# Mutational analysis of a minibinder against a Sourvirus helix-turn-helix protein

The binder covered a largely nonpolar surface formed by strands of the target, bordered by helices and loops bearing acidic side chains. The target was a helix-turn-helix DNA binding domain protein from an unclassified Sourvirus, and the binder was a 76-residue miniprotein. All structures and binding effects described here were inferred by computation, not observed experimentally.

Target sequence: MTRQSYVEGQGELLRARRNYMGLDPVDLAELLGFNADSGAQHVKKIERNQKDCPEAVFTRVAELTRAFDVIVDDLIEDWETNGAPEVMPIVRGCDPLYRAAAGRAAVEYGNITPIIVGGDQPQTARKAG

Starting binder: PSEREVYELVARLNVEAHPHGVEFIFKDGKVLIINMETGKIYMQLPAGPMGIELLEEVLRETLPVVIEREEAKRRQ

Initially, the binder's third strand paired with the backbone of target Glu86 and Val87, while its second helix lay across target Val91, Ile115 and Val117. Binder Lys40, Arg69 and Lys73 formed salt bridges with target Glu86. Each trial was compared with the parent sequence, meaning the best design up to that point. Residues belong to the binder unless assigned to the target.

Trial 1. Leu54Pro+Arg69Glu was predicted to bind far more weakly, and no reliable complex emerged. Leu54 had touched target Val91, and Arg69 had engaged target Glu86, Val87 and Thr113. Proline may have distorted the helix, glutamate may have repelled target Glu86, or both.

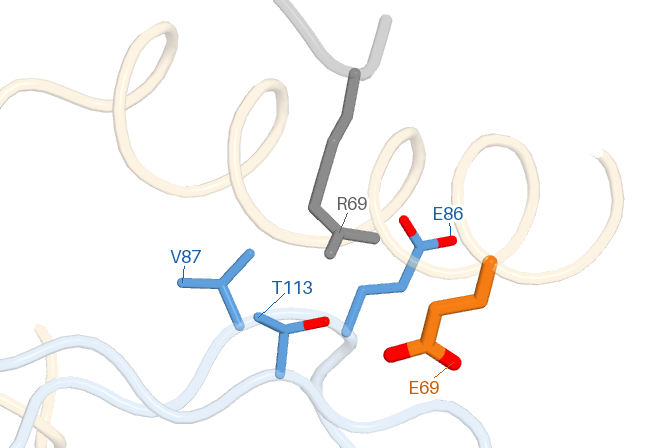
Arg69Glu, overlaid on the parent's pose, with the old side chain gray, the new one orange and target Glu86, Val87 and Thr113 blue. In every panel, a dashed line is a polar contact in that particular model; some don't hold up in repeat predictions, and the text doesn't count them.

Trial 2. With Gln44Arg+Glu61Tyr, computed binding went down. Gln44 and Glu61 had hydrogen-bonded to the target backbone at Gly83 and Gly118, respectively. The larger replacements may have disrupted these bonds, although the variant's placement was uncertain.

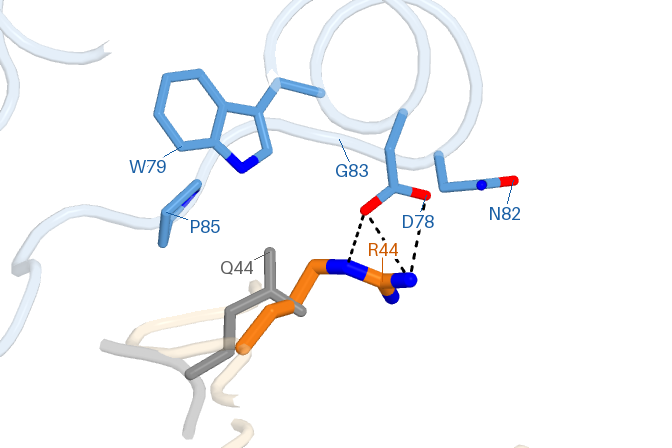
Gln44Arg beside target Asp78, Trp79, Gly83 and Pro85.

Trial 3. Tyr42Leu was predicted to improve binding and was carried forward. Leucine kept the backbone hydrogen bond to target Val87 but gave up tyrosine's packing against target Glu86. Elsewhere, Gln44 gained a hydrogen bond to target Trp79, while Arg69 lost its salt bridge. The smaller side chain perhaps let the strand settle more comfortably.

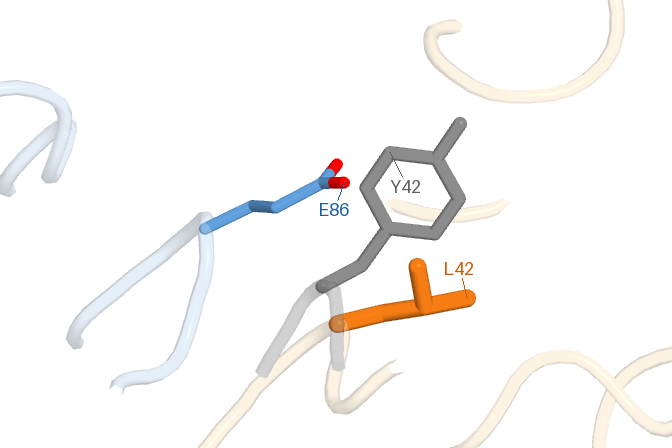
Tyr42Leu beside target Glu86.

Trial 4. Computed binding went up with Phe26Leu+Val58Ala, which became the parent sequence. Neither residue at position 26 consistently touched the target. Ala58 retained contact with target Val91 but not Val117, while Leu45, Pro49 and Met50 newly reached target Val91, Tyr98 and Cys94, respectively. This suggested a closer fit, to which either mutation could have contributed.

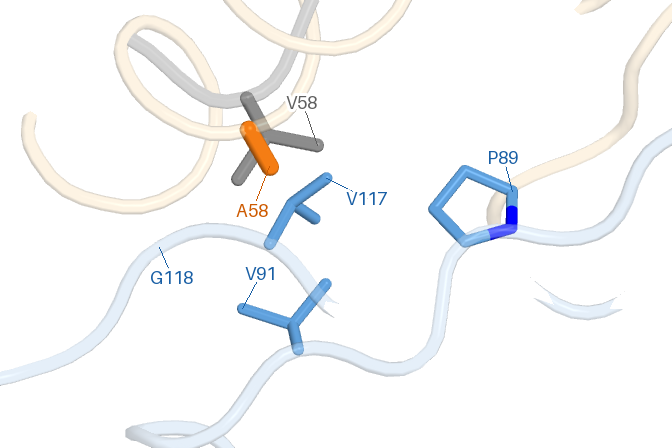
Val58Ala with target Pro89, Val91 and Val117.

Trial 5. The reversion Leu42Tyr was predicted to impair binding severely. Leu42 had paired with the target backbone, whereas the variant had no dependable binding mode. Because the starting binder had accommodated tyrosine, the ring may have become harder to fit after the changes at positions 26 and 58.

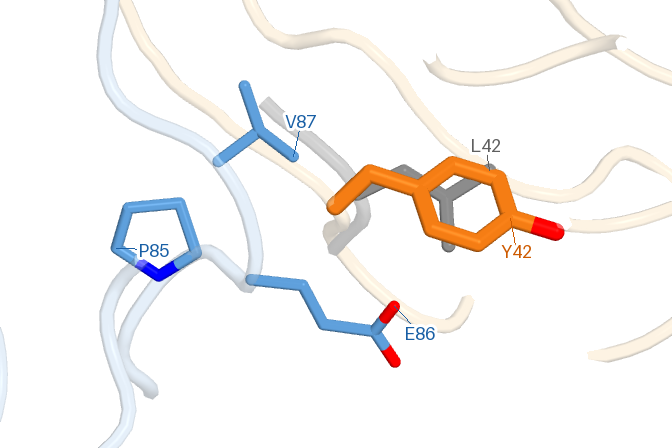
Leu42Tyr, overlaid on the parent's pose, near target Pro85, Glu86 and Val87.

Trial 6. Leu54Phe was predicted to bind worse. Leucine had rested against target Val91, Gly93 and Gly118, but phenylalanine only grazed target Gln123, and Pro49 separated from target Tyr98. The rigid ring apparently could not occupy leucine's niche.

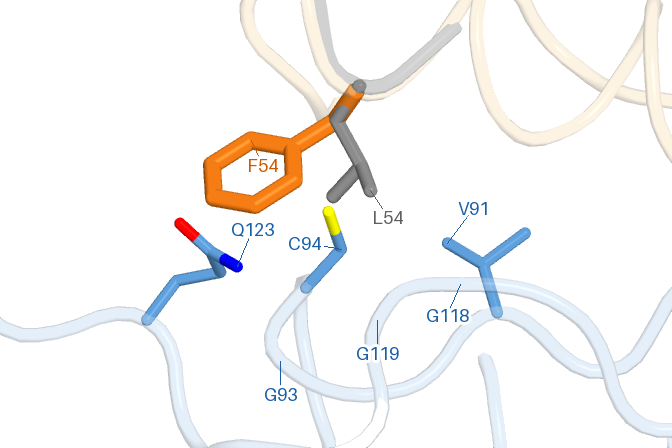
Leu54Phe with target Val91, Gly93, Gly118 and Gln123.

Trial 7. For Leu45Arg, computed binding fell steeply, and the binder could not be placed with confidence. Leucine had covered target Pro89 and Val91, a nonpolar patch where burying a charge would probably be costly.

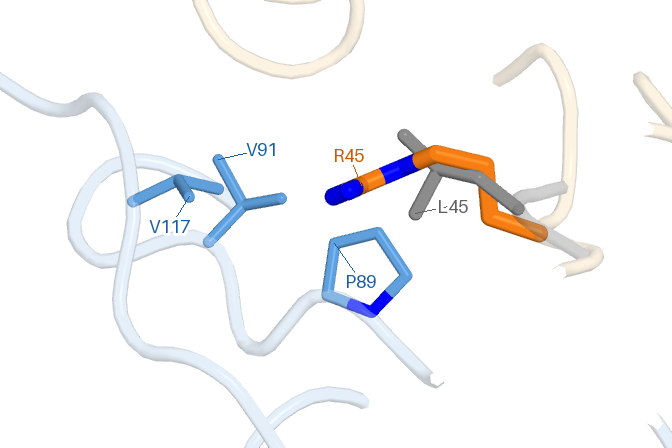
Leu45Arg, overlaid on the parent's pose, near target Pro89, Val91 and Val117.

Trial 8. Met43Trp was predicted to be strongly deleterious. Flexible methionine had lain against target Pro89, and the tryptophan variant yielded no convincing complex. The bulky indole may have held the paired strands apart.

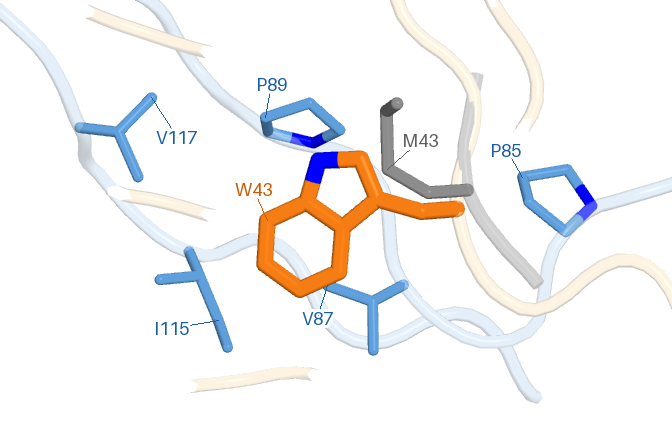
Met43Trp among target Val87, Pro89 and Ile115.

Trial 9. Ile41Pro+Leu42Phe was predicted to bind much worse, with no well-defined arrangement on the target. Both original residues had made backbone hydrogen bonds along target Glu86 and Val87. Proline lacks an amide hydrogen and phenylalanine restored a ring at position 42, so either could have disturbed this pairing.

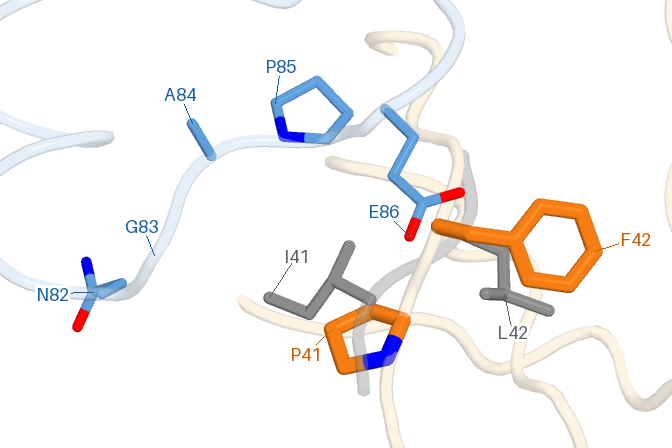
Ile41Pro+Leu42Phe beside target Gly83, Pro85 and Glu86.

Trial 10. Leu42His+Pro46Glu sharply lowered computed binding. In the parent sequence, Leu42 had bonded to the target backbone and Pro46 had leaned on target Tyr98. The variant's geometry was too uncertain to show which interaction suffered.

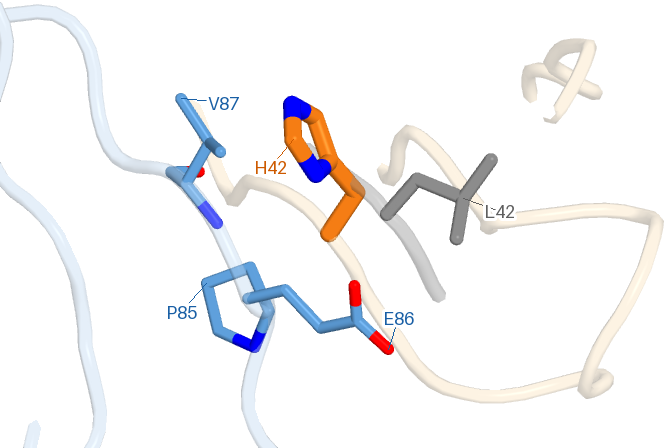
Leu42His, overlaid on the parent's pose, near target Pro85, Glu86 and Val87.

Trial 11. With Lys30Arg+Leu45Ala, predicted binding was far weaker and the complex was unresolved. Arginine preserved the charge that Lys30 had offered target Asp78, whereas alanine removed much of the side chain covering target Pro89 and Val91. Lost packing was a plausible cause, but the mutations were not separated.

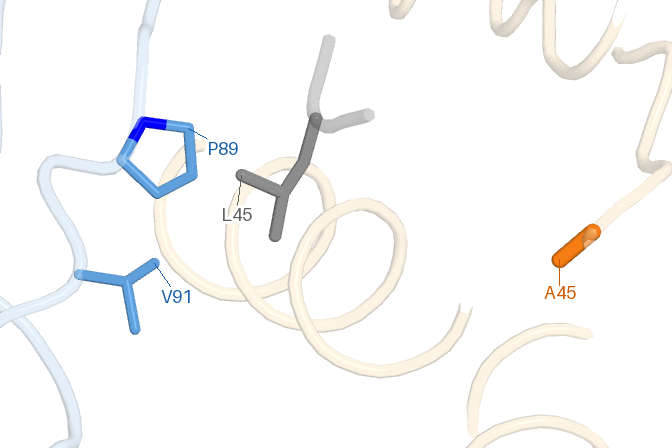
Leu45Ala, overlaid on the parent's pose, near target Pro89 and Val91.

Trial 12. Lys30His was predicted to be roughly neutral and was not retained. The salt bridge to target Asp78 gave way to a glancing contact with target Leu75, suggesting that this ion pair contributed little.

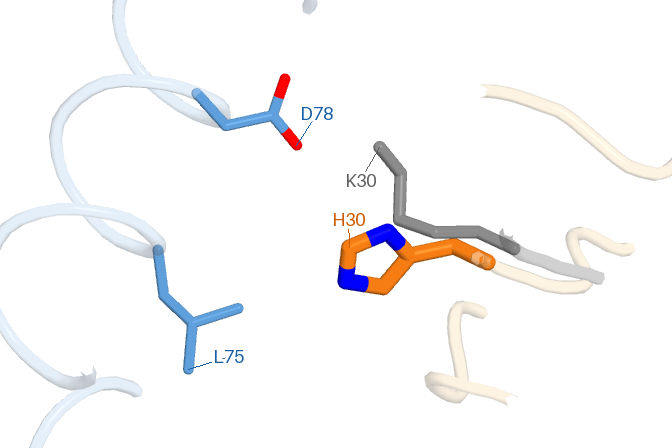
Lys30His with target Leu75 and Asp78.

Trial 13. Leu42Lys+Gln44Ala was predicted to bind more weakly. Lys42 formed a salt bridge with target Glu86, but Ile41 lost its backbone bond to that residue, and Ala44 could not hydrogen-bond to target Trp79. The added ion pair seemingly did not offset these losses.

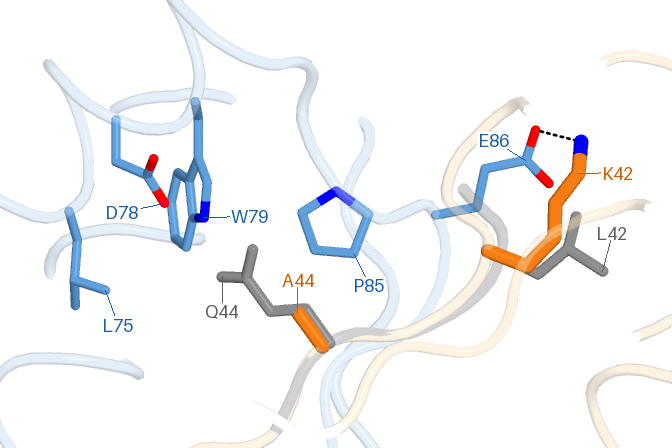
Leu42Lys+Gln44Ala with target Trp79, Pro85 and Glu86.

Trial 14. Gln44Met+Pro46His was predicted to bind more tightly, and both mutations entered the parent sequence. Met44 replaced the hydrogen bond to target Trp79 with nonpolar packing and stayed against target Pro85. His46 kept contact with target Tyr98 and added a hydrogen bond to it. Either change could have suited these aromatic residues better.

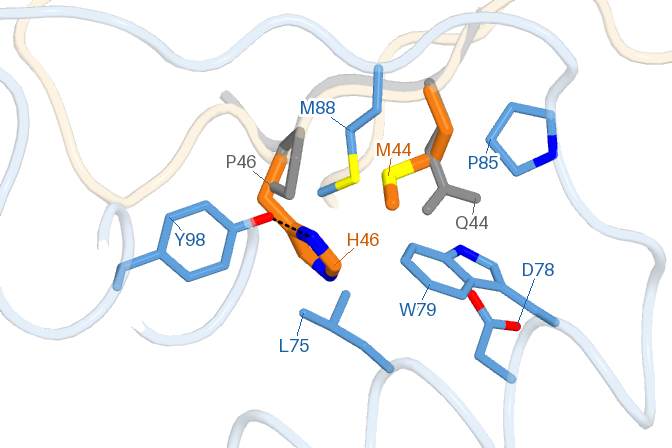
Gln44Met+Pro46His with target Trp79, Pro85 and Tyr98.

Trial 15. After Leu42Phe+Glu57Ala, computed binding dropped greatly. Phe42 kept the backbone pairing but pressed against target Glu86, as tyrosine had. Ala57 lost glutamate's contact with target Gly118 and its hydrogen bond to the backbone of target Gly119, while Thr62 parted from target Pro89. Both the ring and the lost loop contacts may have mattered.

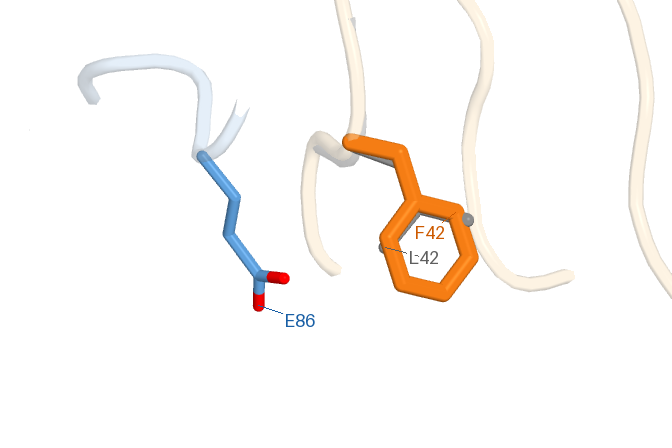
Leu42Phe beside target Glu86.

Trial 16. Leu45Ala+Met50Asp was predicted to be highly deleterious. Both positions lost contact with target Val91, as did Ala58, and Pro49 left target Asp95 and Tyr98. A new backbone bond from Met44 to target Val87 apparently could not compensate for the reduced nonpolar cover.

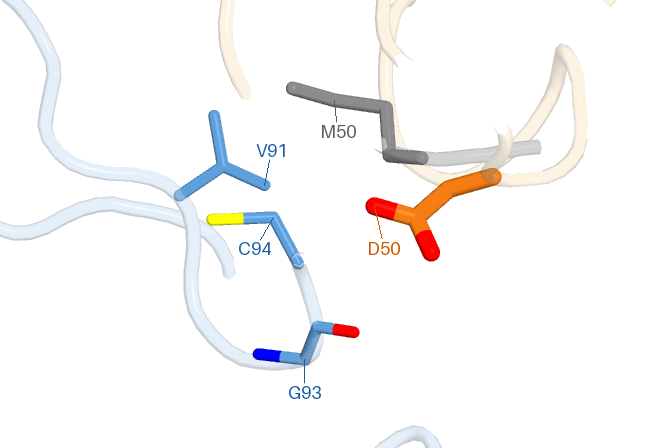
Met50Asp near target Val91, Gly93 and Cys94.

Trial 17. Met44Trp was predicted to impair binding. Tryptophan kept methionine's contacts with target Trp79 and Pro85 and also reached target Leu75 and Asp78, so the contacts alone did not explain the decline.

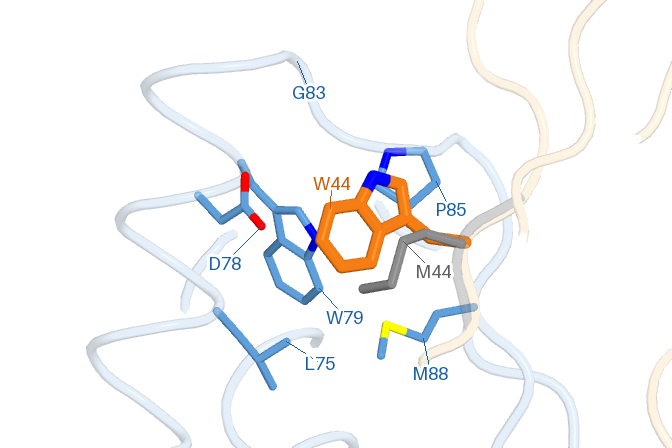
Met44Trp among target Leu75, Asp78, Trp79 and Pro85.

The best design was that of trial 14. It carried Phe26Leu+Tyr42Leu+Gln44Met+Pro46His+Val58Ala and was predicted to bind far better than the starting binder.

Final sequence: PSEREVYELVARLNVEAHPHGVEFILKDGKVLIINMETGKILMMLHAGPMGIELLEEALRETLPVVIEREEAKRRQ

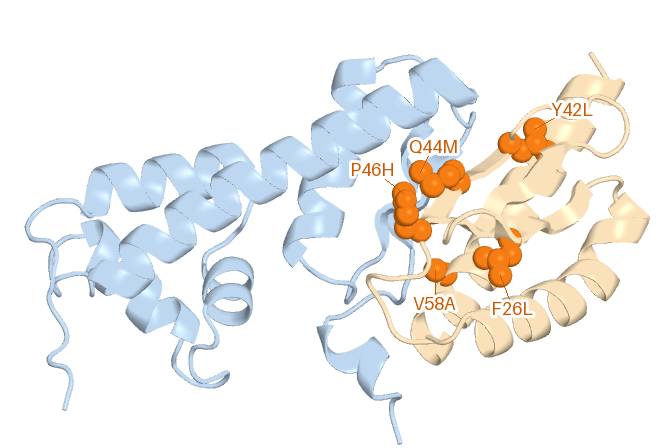
The final complex, with the target pale blue, the binder pale orange and side chains differing from the start shown as orange spheres.

Overall, the predictions favored backbone pairing from binder positions 41 and 42 to target Glu86 and Val87, with leucine at 42. They also favored medium-sized nonpolar side chains over target Pro89 and Val91, supplied by Met43, Leu45, Met50 and Leu54. Methionine at 44 against target Trp79 and histidine at 46 against target Tyr98 were preferred as a pair, as were alanine at 58 and leucine at 26. Glu57 and Glu61 bonded to the target's glycine loop in the best model, although neither was tested alone, and the Lys30 salt bridge appeared dispensable.

The predictions argued against rings at position 42 and large aromatics at 43, 44 and 54. Variants that shortened or charged the side chains covering target Val91 at positions 45 and 50, or placed proline at 41 or 54, also had much weaker computed binding, though most carried a second mutation.